A glutamate on a helix of UPF0235 protein EYP56_10805, from Planctomycetota, marked the site, accepting hydrogen bonds from the CDR2 backbone of the starting nanobody (VHH). All structures and binding changes were computed, not measured experimentally.

Target sequence: MEEHPEGTILPVRARPRARSNQLRSGADGVLKVCVTQVAEKGKANAAIQRLLAQTLGLRKSQLELVAGASSTAKRFLVRGLSPPELGERIEHALAQGDS

Starting nanobody: QVQLQESGGGLVQPGGSLRLSCAASGFTIRNHLMYWVRQAPEKGLEWVSTILGNHGLPYYADSVKGRFTVSRDNAKNTLYLQMNSLKPEDAAQYYCAKGKGYRSGLFDEYRGQGTQVTVSS

Predicted starting complex, target first:
Amino acid sequence: MEEHPEGTILPVRARPRARSNQLRSGADGVLKVCVTQVAEKGKANAAIQRLLAQTLGLRKSQLELVAGASSTAKRFLVRGLSPPELGERIEHALAQGDS
Amino acid sequence: QVQLQESGGGLVQPGGSLRLSCAASGFTIRNHLMYWVRQAPEKGLEWVSTILGNHGLPYYADSVKGRFTVSRDNAKNTLYLQMNSLKPEDAAQYYCAKGKGYRSGLFDEYRGQGTQVTVSS
């Protein structure tokens, strides 16, 4: 994760064609974002952004894909949150997935 | 009454190591997000590292990734920052903090007094 003047850059690892939509912790501190959509014509990217917004309690305007449009290693700008604030959102989202 | 006390700062040569400690009282660190920030002279606060409460998932600023390790000892209610391969640009006052962001009005309420790290040849 990286500071940005408008918020925080969140690196994620995408997993298209997953069995379900979910957010999981990765071994290296990178979030794994699983979506059922295939990696075709931006379908996976749209699904990833929607899942992140929903699970982190963010509005669509707070999330912007800034790198990795055609890669599983993606970077999102999360507007209006510092790294610790974003970390709290991630902790809450992961706790919901574990129940 | 959240109280945090940083320690372990000092003078070190480039390439050296230090371990910072942050002793917590008034809450259990295991249940809360904890983080480190630093401030060099005449500069703003810079985020260094975060560790999630329940999962213990660590995050690092790109400038320190691979050199610094955040950890905690829940039995001692203490947060640590292991700093290896120190560089002159790492010199700063280091603060540990609980919970929300350091750019909110709550940072001063949920941080310690800081510990100074100096890196010089």

Numbering ran sequentially along each chain rather than by an antibody scheme. Besides that glutamate, Glu91, the binder touched the target's helix from Pro83 to Asp98, its N-terminus, and strand residues Ser25 and Gly29.

## Variant 1: N54F

N54F in CDR2 reduced predicted binding. The backbone of binder Asn54 had hydrogen-bonded to target Glu91, whereas the variant could not be placed reliably. An aromatic ring may have disfavored the loop shape behind that bond.

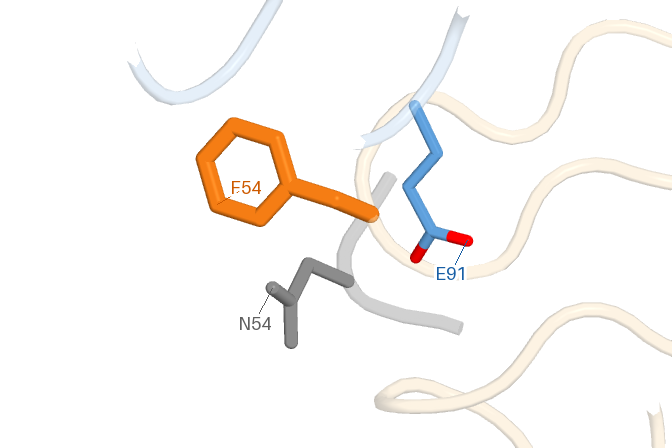
N54F beside target Glu91, with the old side chain gray, the new one orange and the target blue. The close-ups each come from a single predicted structure, whose polar contacts are dashed; the discussion ignores those that don't recur across predictions.

## Variant 2: L57P

L57P came out behind the starting design in the prediction. Leu57 in CDR2 had rested against target Ser25 and Gly29; with proline, no dependable arrangement emerged. Proline's short reach and constrained backbone probably suited this position poorly.

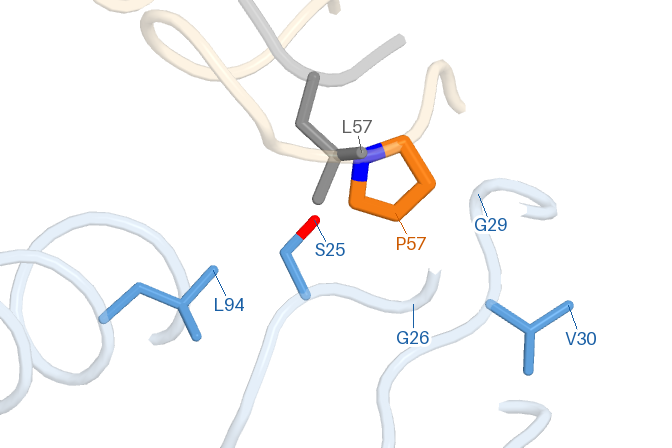
L57P with target Ser25, Gly29 and Leu94.

## Variant 3: L106G

L106G in CDR3 greatly improved the modelled interface and was carried forward. Neither residue touched the target consistently. Elsewhere, binder His55 and the Gly101 backbone gained hydrogen bonds to target Glu91 and Glu88, respectively. Binder Tyr102 left target Glu3 and Pro84 for Arg89, and binder Leu57 lost target Ser25. The benefit appeared indirect, perhaps because glycine let CDR3 settle along the helix.

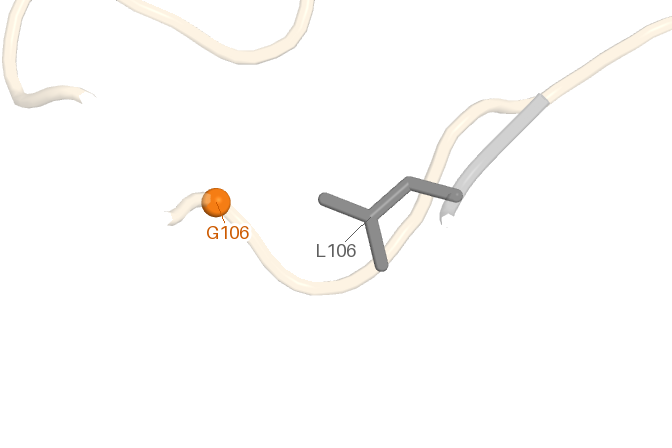
L106G, with no target residue near enough to draw.

## Variant 4: L33H+L52N+L57I+G101K

L33H+L52N+L57I+G101K was predicted to destabilize the complex severely. Previously, the binder's leucines had covered target Pro84, Gly87, Glu88, Glu91 and Gly29, and its Gly101 backbone had bonded to Glu88. The variant had no reliable placement. Lost nonpolar packing was a plausible cause, but no substitution was isolated.

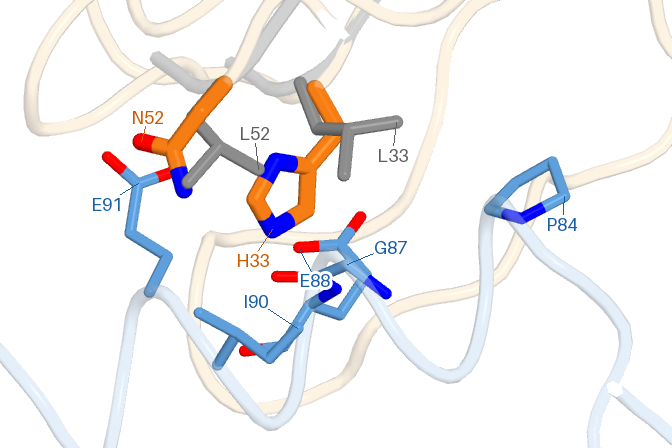
L33H+L52N with target Pro84, Gly87, Glu88 and Glu91.

## Variant 5: L33S+L52F+G53A+L57G

With L33S+L52F+G53A+L57G, predicted binding fell sharply. Binder Ser33 traded packing for a hydrogen bond to target Glu88, which Phe52 also reached, while Ala53 lost the bond to target Glu91 and Gly57 lost the strand contact. The binder shifted, separating framework Trp47 from target Met1 and breaking its bond to Glu3. The new contacts apparently did not offset these losses.

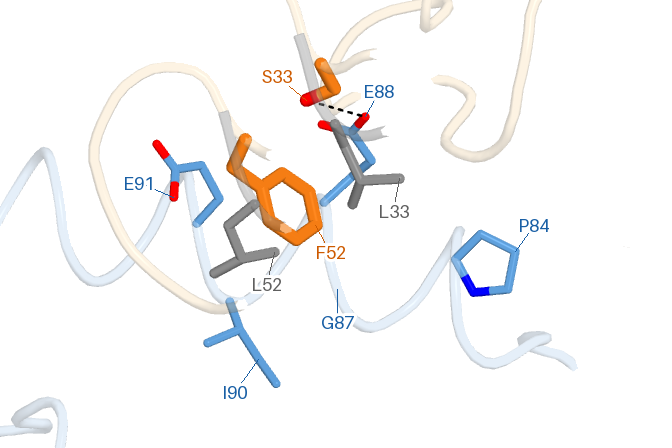
L33S+L52F with target Gly87, Glu88 and Glu91.

## Variant 6: L52Y

The modelled interface deteriorated markedly with L52Y. Leu52 in CDR2 had lain against target Gly87 and Glu91; with tyrosine, the binder's position was uncertain. Glycine leaves a shallow hollow on a helix, which may have fitted leucine better than a large ring.

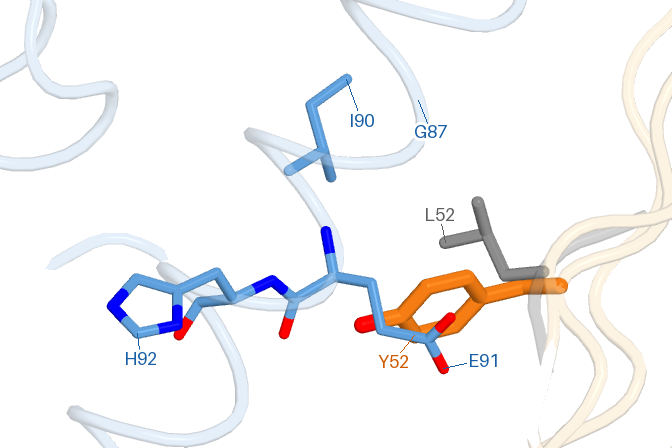
L52Y with target Gly87, Ile90 and Glu91.

## Variant 7: Y35V

Y35V in CDR1 lowered predicted binding. Both residues contacted target Pro84, but the binder shifted, perhaps to accommodate the shorter valine. Its Lys100 gained a salt bridge to target Glu88, while its Leu33 lost target Gly87 and its His55 lost Glu91 and Leu94.

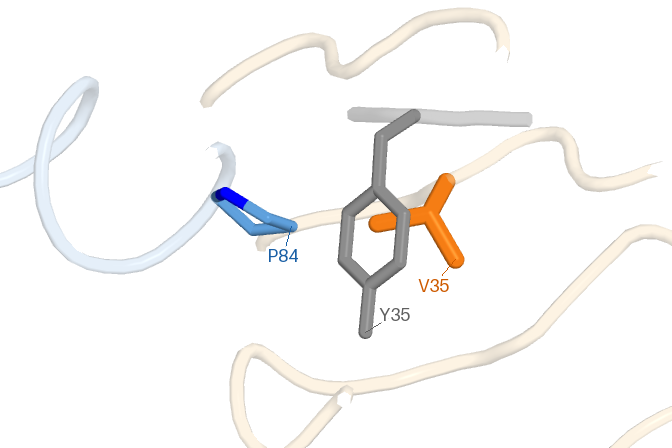
Y35V with target Pro84.

## Variant 8: Y102Q

Y102Q trailed the best design so far in the prediction. Tyr102 in CDR3 had packed against target Arg89 and His92, whereas glutamine only grazed Glu88 and His92. Despite gains elsewhere in CDR2, binder His55 lost its bond to target Glu91. The ring probably offered a broader packing surface than the flexible amide.

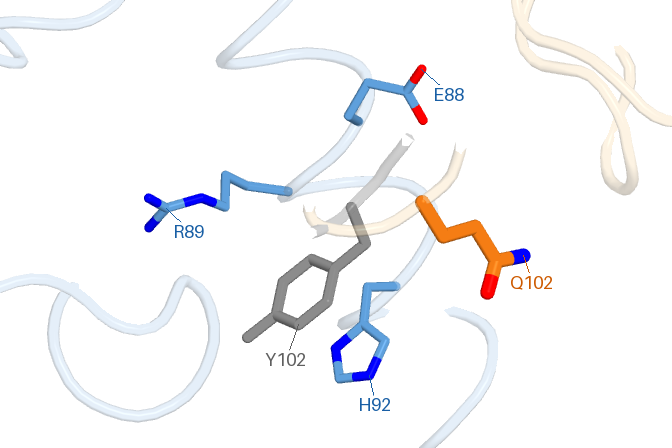
Y102Q with target Glu88, Arg89 and His92.

## Variant 9: G53A

G53A alone was predicted to stabilize the complex and was kept alongside L106G. The backbone bond to target Glu91 persisted, binder Leu57 regained target Ser25, and binder Tyr60 formed a main-chain hydrogen bond with target Met1. Alanine may have steadied CDR2 in this background.

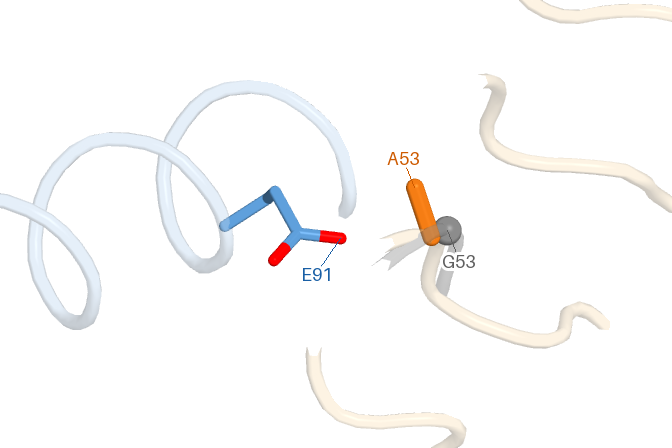
G53A with target Glu91.

## Variant 10: L52F+Y59I+G99K+Y102N

L52F+Y59I+G99K+Y102N came out far behind in the prediction. The binder docked differently: residue 52 moved from target Gly87 and Glu91 to His4 and Val66, residue 59 left Met1 and Ile90, and residue 102 disengaged. Binder Lys99, replacing a glycine near target Glu88, formed a salt bridge with Glu64, apparently too little to replace the original interface.

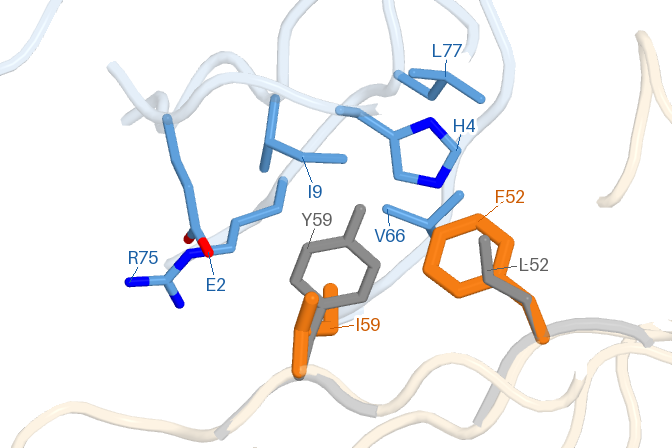
L52F+Y59I with target Glu2, His4, Val66 and Arg75.

## Variant 11: L33N

L33N in CDR1 greatly reduced predicted binding. Binder Leu33 had leaned on target Gly87 and Glu88, and the variant gave no trustworthy complex. In this background, a smaller polar side chain may have left the helix insufficiently covered.

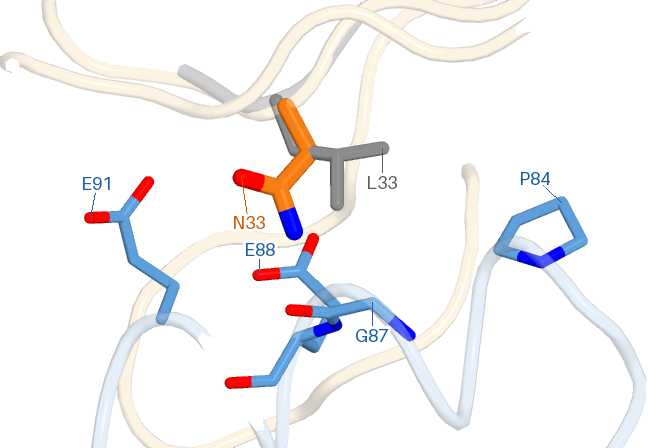
L33N with target Pro84, Gly87 and Glu88.

## Variant 12: L33N+A53G+P58K+G99M

L33N+A53G+P58K+G99M improved the modelled interface and became the best design so far. Binder Asn33 hydrogen-bonded to the target's Gly87 backbone and still contacted Glu88. Met99 in CDR3 spread across target Pro84, Glu85 and Glu88, where glycine had scarcely reached Glu88. Binder Lys58, replacing a proline without steady contacts, only brushed target Gly29, and the restored Gly53 lost the bond to Glu91. Binder Leu52 and His55 extended their packing to target Ile90 and Ala95, respectively.

Because L33N alone had been strongly unfavorable, its effect depended on the accompanying substitutions. Methionine may have replaced the lost nonpolar surface, although no variant tested it alone.

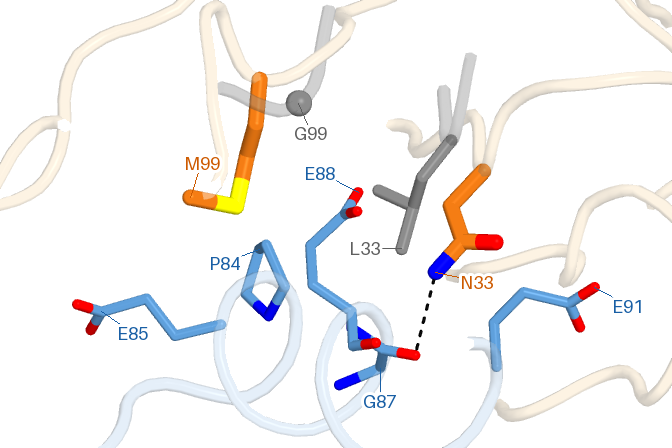
L33N+G99M with target Pro84, Glu85, Gly87 and Glu88.

## Variant 13: H55T

H55T was predicted to destabilize the complex. His55 in CDR2 had hydrogen-bonded to target Glu91 and Asp98 and packed against Glu91, Leu94 and Ala95. Threonine offered only a backbone bond to Glu91 and contact with Leu94, probably being too short to span the acidic residues.

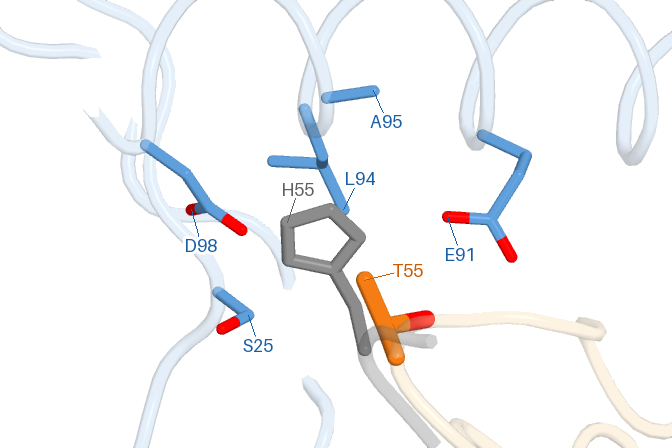
H55T with target Glu91, Leu94, Ala95 and Asp98.

## Variant 14: Y35R+L52V+L57D+Y102S

Y35R+L52V+L57D+Y102S cut predicted binding substantially and left the placement unresolved. Binder Tyr35 had contacted target Pro84, Leu52 the helix around Ile90, and Leu57 the strand patch including Leu31; Tyr102 had only skimmed target Arg89. Charges facing nonpolar surfaces were a likely liability, though individual effects could not be separated.

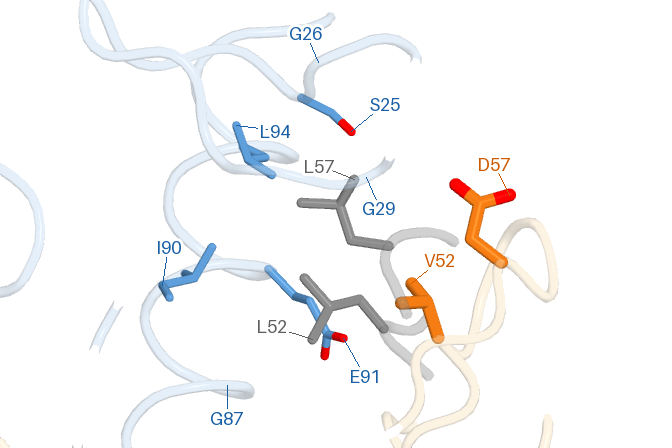
L52V+L57D with target Ser25, Gly29, Gly87 and Ile90.

## Variant 15: N33D+L57I+Y59F+F107W

The modelled interface deteriorated severely with N33D+L57I+Y59F+F107W. The replaced binder residues had touched target Gly87 and Glu88, the strands, Met1 and Ile90, and Glu85, respectively; no credible arrangement remained. Binder Asp33 may have been repelled by the acidic helix, but the other substitutions could also have contributed.

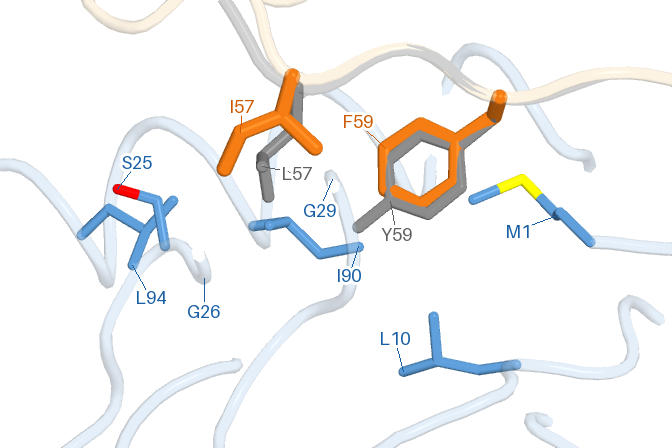
L57I+Y59F with target Met1, Ser25, Gly29 and Ile90.

## Variant 16: F107L

F107L left predicted binding essentially unchanged and was not kept. Leucine lost the contact of binder Phe107 with target Glu85, which suggested that it was dispensable or compensated. Binder Tyr102 gained packing against target Glu88 and His92, while binder Arg103 approached the like-charged target Arg89.

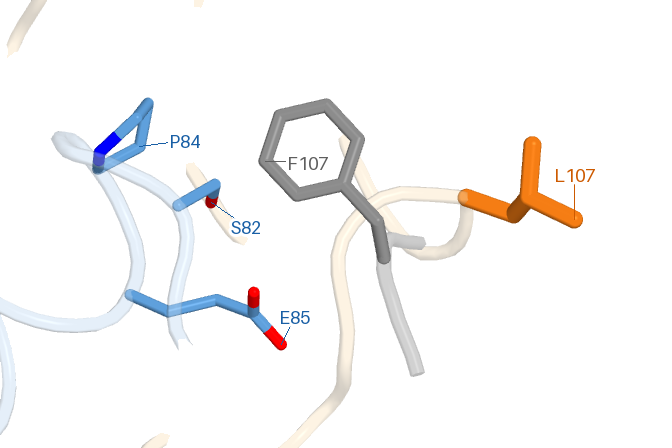
F107L with target Ser82, Pro84 and Glu85.

## Variant 17: Y35A+L57F+Y59N+G106R

Y35A+L57F+Y59N+G106R fell far behind in the prediction, with no well-defined complex. The binder's tyrosines had covered target Pro84, Met1 and Ile90, its Leu57 had met the strands, and its Gly106 had lightly touched target Glu85. Lost aromatic packing, crowding or a less flexible CDR3 could each have contributed.

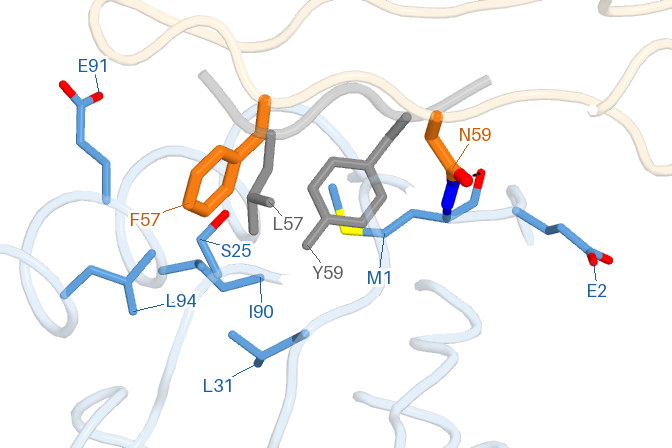
L57F+Y59N with target Met1, Ser25, Leu31 and Ile90.

## Overall best design and target preferences

Variant 12 was the overall best, far ahead of the start in the prediction and differing from it by L33N+P58K+G99M+L106G.

Final sequence: QVQLQESGGGLVQPGGSLRLSCAASGFTIRNHNMYWVRQAPEKGLEWVSTILGNHGLKYYADSVKGRFTVSRDNAKNTLYLQMNSLKPEDAAQYYCAKMKGYRSGGFDEYRGQGTQVTVSS

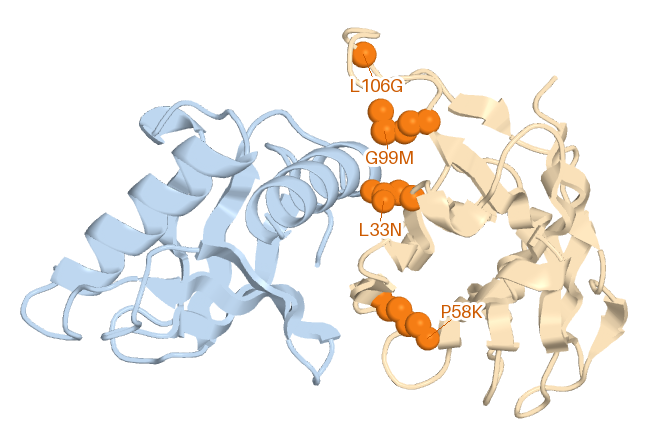
The final complex, with the target pale blue, the binder pale orange and side chains differing from the start as orange spheres.

The predictions favored nonpolar cover along the target helix, combined with hydrogen bonds to its acidic residues. Binder Tyr35, Trp47 and Met99 supplied aromatic or long side chains around target Pro84. Binder leucines suited position 52, over target Gly87 and Ile90, and position 57, against the strands, while Tyr59 covered target Met1. The binder's Asn54 backbone bonded to target Glu91, and its His55 bridged Glu91 and Asp98. Glycine was preferred at binder position 106, whereas Asn33 was favored only in combination and position 107 tolerated leucine.

The predictions argued against aromatic rings at binder positions 52 and 54, proline at 57, and smaller side chains at 35, 55 and 102. Less directly, they discouraged charges against the nonpolar patches and acidic residues facing the helix.